Side-chain edits in a minibinder designed against flavodoxin

The starting design is a 76-residue helical minibinder that rests its third and fourth helices and its C-terminal loop against a gammaproteobacterial flavodoxin. Every structure here is computed, and every statement about binding is a prediction rather than a measurement.

Target sequence: MALRIGLFYGSTTCFTEIAAEKIQAQFADGEVELFNIKDVPLQQAEDFDVIIFGLSTWDFGEIQEDWESHWSDIAELELNNKVVALFGMGDQVGYTDWFQDALGMLHDELAANPGTQGCVRIGFWPNQGYDFAASKALTAGDEFFVGLALDEDSQYELSEARIQQWCAQLKEELASV

Starting design: MLELLDRMDREHPAFAAARELIRELERQGRLLTRRDIKEIADLVNSIRRDSPDRDEDLLWAFFMEVKRAAGGRGIF

Predicted complex (target, then binder):
């Protein structure tokens, strides 16, 4: 049985959506279904075996508006025993103390709720090639981000390669799950 | 920003509304608010659905200018 992969994203200026499309393109046709959370309830993620969530960090560590509007819905999700990966957008130069904070907050929310704390997490991403002061999205010891960290503000030219590498990593992780 | 909008406008005349909004805010000496950014983004996103695949760099450059006009907010 083929794994169903659903990608759920919130996007205001289109760049989280563009990243989602590039992630989808790394998989076979029809393998990843895309959903903008402005158009669908988060509970639709429960229909998938593998879920990818994507969101941007705004300003001083603020959550993208569609995610913010639906934030309380996360507590009602039933994703235990499913595979979950995250990706985020941030500005490590302009907002150096809050890099990827929304990504970290989403990670923490999934870890805190009974219906999602039992999900299988993949897609942790090495903290290499970045220059920031602080982030809520780091694992203990600061070795990894809790998901793919993209920076369209200061590292726009690196995003495509990072997405390609991250998706290759996800495929390896999925084979080991 | 106006130069980038002129390039976009030649390909997609619907950007004229975004140009007028930006001119008016500049005349007022006002920074773009989150609401202003959302209005601009909604207009540009509707046009992107009709754009060629190669518009990404132009969109990026345009939104870098929007970021500056908003006082450097994180908007990507």

Helix 3 runs from target W58 and E65 past target T12 and T13 to target E17 and E21. Helix 4 covers target F15, I18 and Y156, and the C-terminal loop lies among target W58, Y95 and D153. Residues belong to the binder unless marked as the target's. Each step edits the working design, the best so far, and is compared with it.

The first step makes L31P, F63Y and G74N. L31 has no lasting target contact, F63 lies against target T13 and F15, and G74 only grazes target T57, W58, D59 and Y95. Computed binding goes up, and all three edits are kept. P31 stays clear of the target and Y63 retains its partners, while N74 hydrogen-bonds to the backbone of target T57 and D59 and meets target W58, D91 and Y95. The amide plausibly anchors the loop, although its contribution is not isolated.

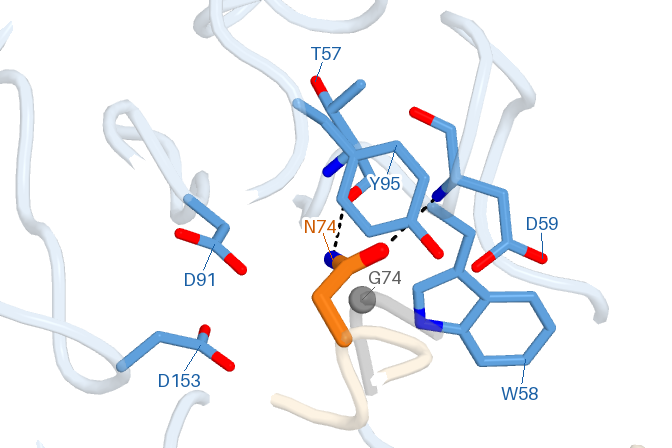
G74N beside target T57, W58, D59 and Y95, with the old side chain gray, the new one orange and target residues blue. Throughout, dashed lines are the polar contacts of just the one model drawn; a bond that most other predictions lack is treated as absent in the text.

Next come M64K and I75S. M64 brushes target D153, and the I75 backbone hydrogen-bonds to target T13. The modelled interface deteriorates sharply, and both edits are dropped. K64 and S75 bond to the backbone of target D153 and T57, respectively, but the bond to target T13 disappears and R73 loses target D59. The loop may have settled less favorably.

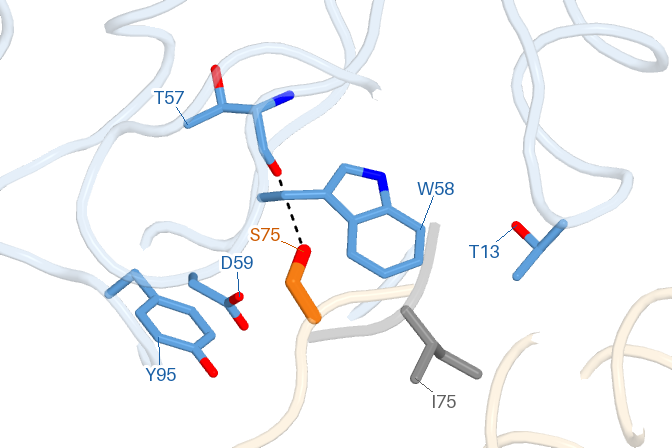
I75S near target T13, T57 and W58.

K38R and F76Y follow. K38 forms a salt bridge with target E65, while F76 touches target F15, E152 and D153 and bonds through its backbone to target S56. The variant scores far below the working design. R38 keeps the salt bridge, and Y76 gains hydrogen bonds to target T12, G90 and D153 but leaves target F15 and E152. Accommodating the hydroxyl may displace the ring, though either edit could be responsible.

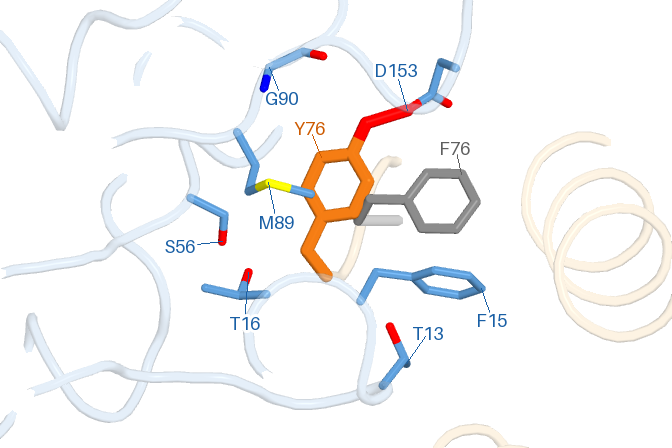
F76Y among target F15, S56, G90 and D153.

R34Y and F76V are tried together. R34 leans on target W58 and pairs with target D59, and F76 sits against target F15, E152 and D153. Computed binding is essentially unchanged, so the working design stands. Y34 keeps target W58 and hydrogen-bonds to target T12 and E65, while V76 contacts target S56, W58 and M89. Gains and losses may cancel.

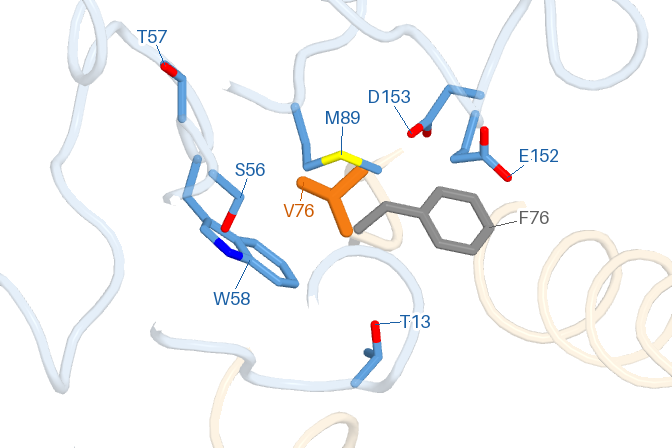
F76V near target S56, W58 and M89.

D57A and Y63R replace a hydrogen-bond partner of target Y156 and the ring lying on target T13 and F15. The pair is expected to hurt and is set aside. A57 has no stable contact, and R63 keeps target F15 but trades target T13 for a salt bridge with target D153. That charge pair apparently does not repay the lost ring and hydrogen bond.

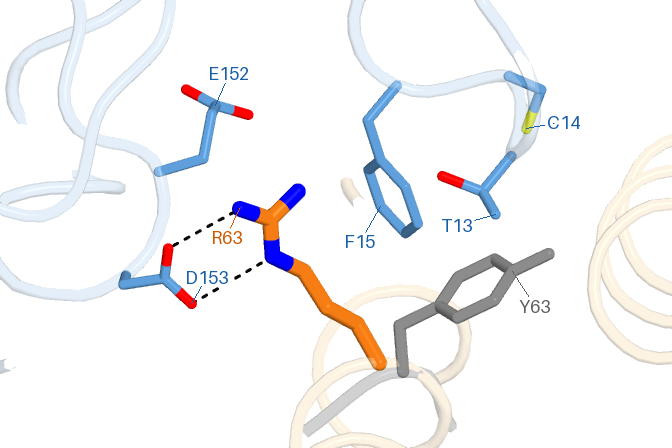
Y63R near target T13, F15 and D153.

The following step combines N45Q, R48Y and I75F. N45 bonds to the backbone of target T12, R48 touches target I18 and pairs with target E17 and E21, and the I75 backbone bonds to target T13. Computed binding goes down steeply, and none is retained. Q45 touches target C14, Y48 keeps only target I18, and F75 lies on target T13 and W58. All three original sets of polar contacts are gone, so no single cause can be assigned.

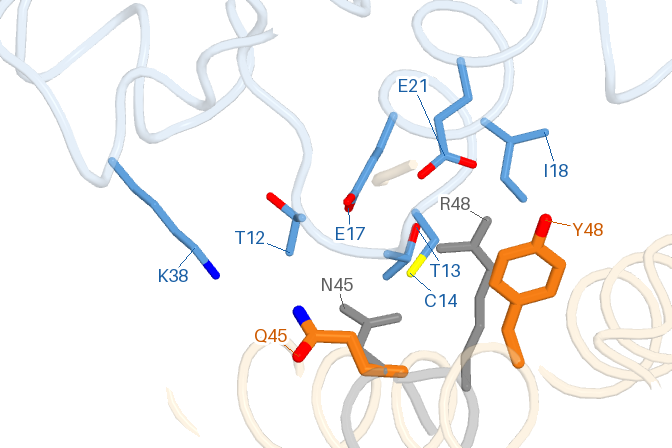
R48Y and N45Q near target T12, C14, E17, I18 and E21.

R34S and E56D shorten two side chains. R34 contacts target W58 and D59, and E56 lies along target I18 while pairing with target K22. This variant scores below the working design. S34 loses its hold on the target, and D56 keeps target I18 without the salt bridge. Both probably lack the necessary reach.

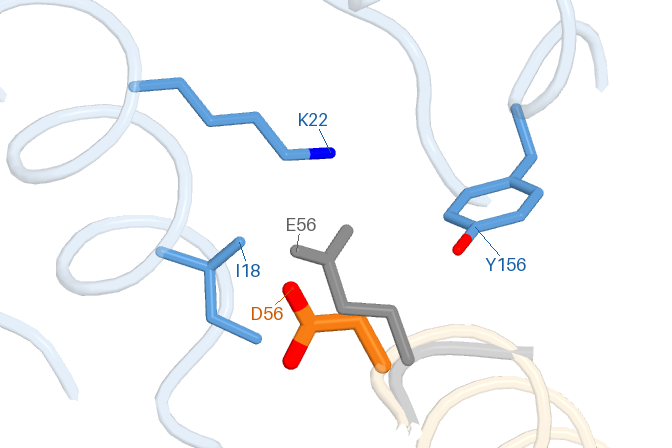
E56D beside target I18, K22 and Y156.

F15Y and I22V alter binder helix 2, where neither original residue makes a persistent target contact. The edits are expected to help, and both enter the working design. The new residues also stay off the target, so contacts do not explain the gain. An effect on the binder's own fold is possible.

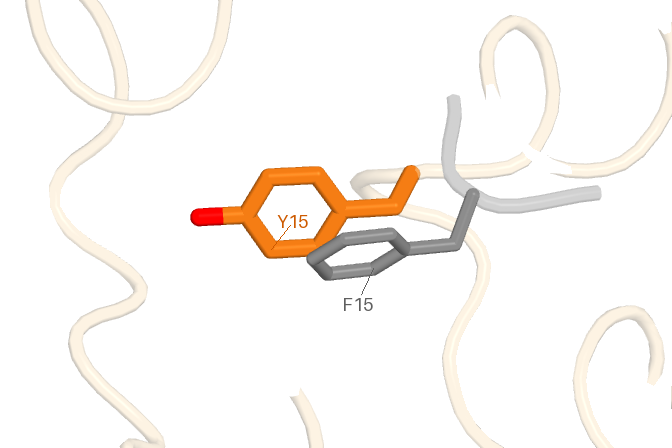
F15Y in the binder, with no target residue close enough to be drawn.

N45D and N74G are then combined. N45 bonds to the backbone of target T12, and N74 bonds to that of target T57 and D59 while touching target W58, D91 and Y95. The modelled interface deteriorates greatly, and the pair is discarded. D45 finds no regular partner, and G74 has only a backbone bond to target Y95. Losing both amides' hydrogen bonds is a likely cause.

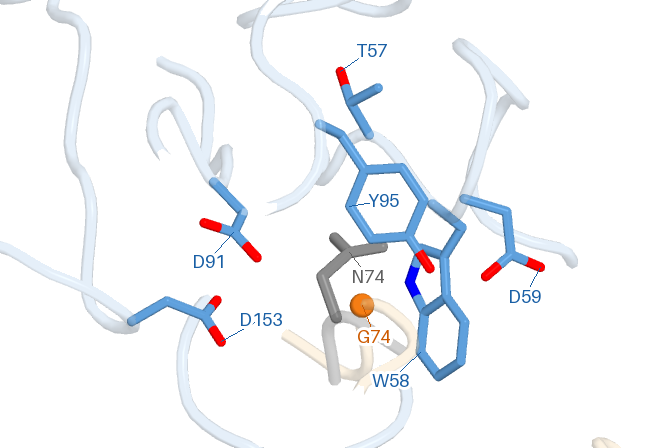
N74G beside target T57, W58, D59 and Y95.

D57L and F76L put leucine in place of the aspartate bonded to target Y156 and the ring against target F15, E152 and D153. Computed binding goes down, and neither is adopted. L57 touches target Y156 but cannot hydrogen-bond to it with its side chain. L76 leaves target F15, and its backbone bond moves from target S56 to W58. N74 also loses contacts, suggesting a disturbed loop.

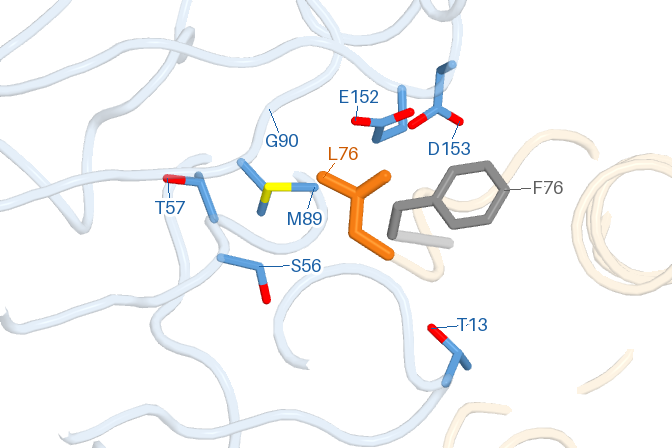
F76L near target S56, E152 and D153.

Y63M and N74L change the ring on target T13 and F15 and the amide bonded to target T57 and D59. The result scores far below the working design. M63 keeps only target F15. L74 still touches target W58, D91 and Y95 but forms no hydrogen bonds, which suggests that filling this space is not enough, although M63 may share the cost.

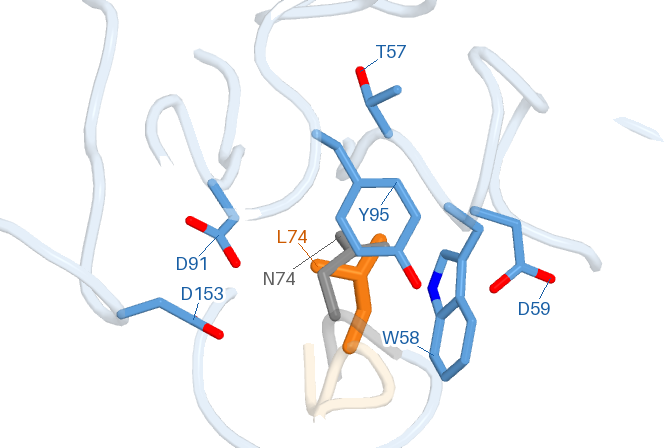
N74L among target T57, W58, D59, D91 and Y95.

E56V and D57W edit neighboring acids on helix 4. Both originals hydrogen-bond to target Y156, and E56 also contacts target I18 and K22. The combination is expected to hurt considerably and is not kept. V56 makes no lasting contact, and W57 merely skims target Y156. Hydrophobic bulk seems a poor substitute for carboxylates facing a hydroxyl and a lysine.

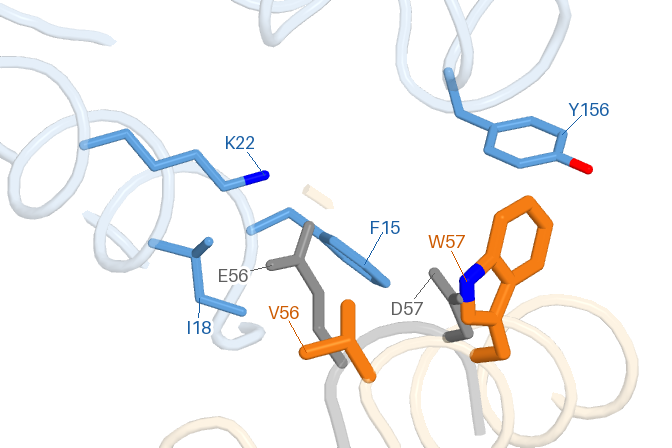
E56V and D57W near target I18, K22 and Y156.

Y63F and N74G restore two starting residues, replacing the tyrosine on target T13 and F15 and the asparagine bonded to target T57 and D59. Computed binding goes down, so the working design remains. F63 has the same partners as tyrosine, whereas G74 hardly reaches its neighbors. This points toward the asparagine as the more important loss, without excluding a role for the hydroxyl.

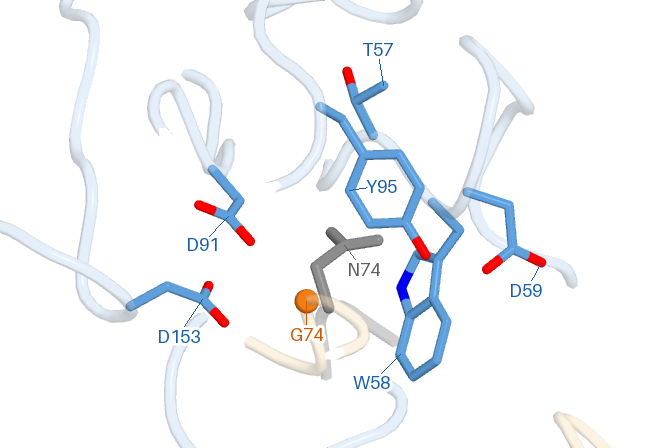
N74G near target T57, W58, D59 and D91.

N45D and R48Y are now paired. N45 bonds to the backbone of target T12, and R48 touches target C14 and I18 and pairs with target E17 and E21. The modelled interface improves, and both edits are carried forward. D45 lies against target T13 and C14, Y48 rests on target I18, R49 takes over the salt bridge with target E17, and E56 gains packing against target Y156. The ring may suit that hydrophobic spot while a neighbor supplies the charge. Both edits appeared earlier in lower-scoring variants, so their effect likely depends on the accompanying edits.

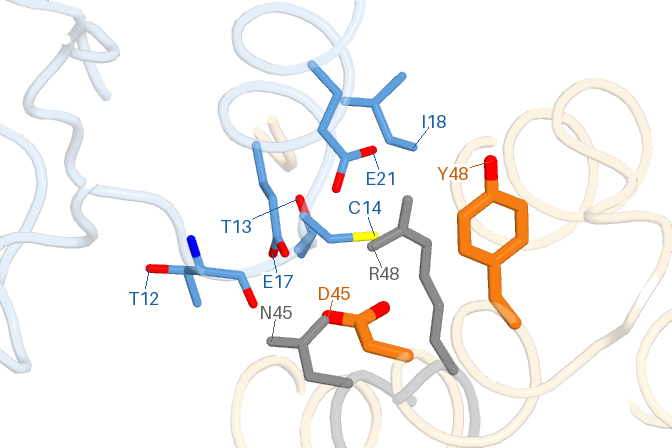
R48Y and N45D near target T13, C14, E17 and I18.

E56K and L59Q return to helix 4. E56 contacts target F15, I18, K22 and Y156, and L59 lies on target F15. Computed binding goes down markedly, and both are rejected. K56 keeps target I18 but pairs with target E21, Q59 moves to target C14, and A41 and D45 leave target T13. Reversing the charge near target K22 and making a hydrophobic contact polar probably shift the pose.

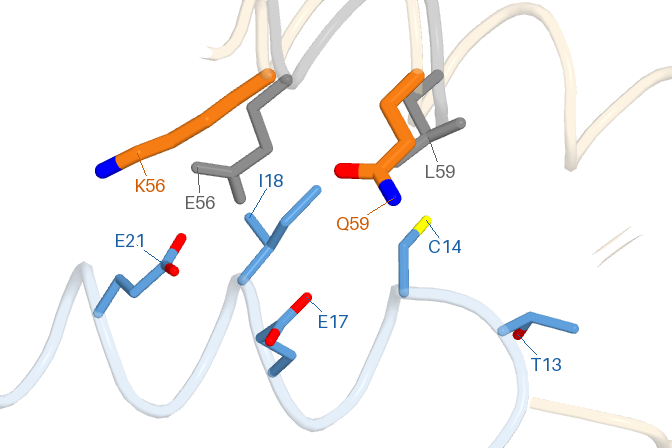
E56K and L59Q near target C14, I18 and E21, with the old binder laid onto the new pose.

The best design overall carries F15Y, I22V, L31P, N45D, R48Y, F63Y and G74N. It scores far above the start, and its interface is predicted with confidence.

Final design: MLELLDRMDREHPAYAAARELVRELERQGRPLTRRDIKEIADLVDSIYRDSPDRDEDLLWAFYMEVKRAAGGRNIF

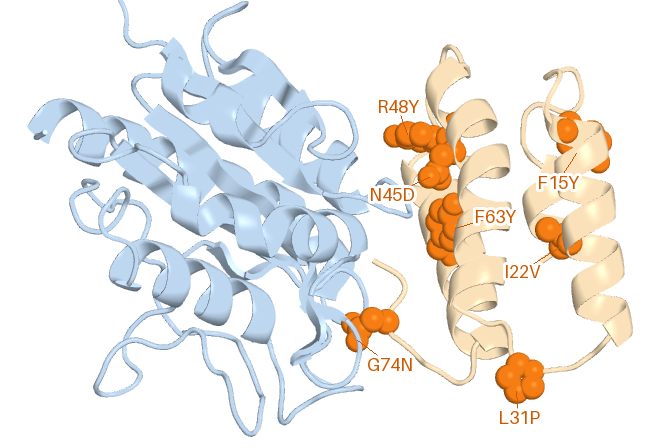
The final complex, with the target pale blue, the binder pale orange and side chains that differ from the start as orange spheres.

The predictions favor a hydrophobic center on target F15, supplied by L59, W60, Y63 and F76, with Y48 on target I18 and D45 beside target T13 and C14. Around it they favor acids at positions 56 and 57 for target K22 and Y156, with glutamate's reach at 56. Basic residues meet the acidic rim: R34 and R73 at target D59, K38 at target E65, R49 and R54 at target E17 and E21, and K67 at target D91 and D153. In the C-terminal loop, they favor a hydrogen-bonding asparagine at 74 and retaining isoleucine at 75.

Because edits were always combined, the cautions are tentative. The predictions argue against glycine or leucine at 74, non-aromatic residues at 63, shortening or reversing the charge of E56, hydrophobic replacements at 57, and extra polar contacts gained at the cost of the loop's existing fit.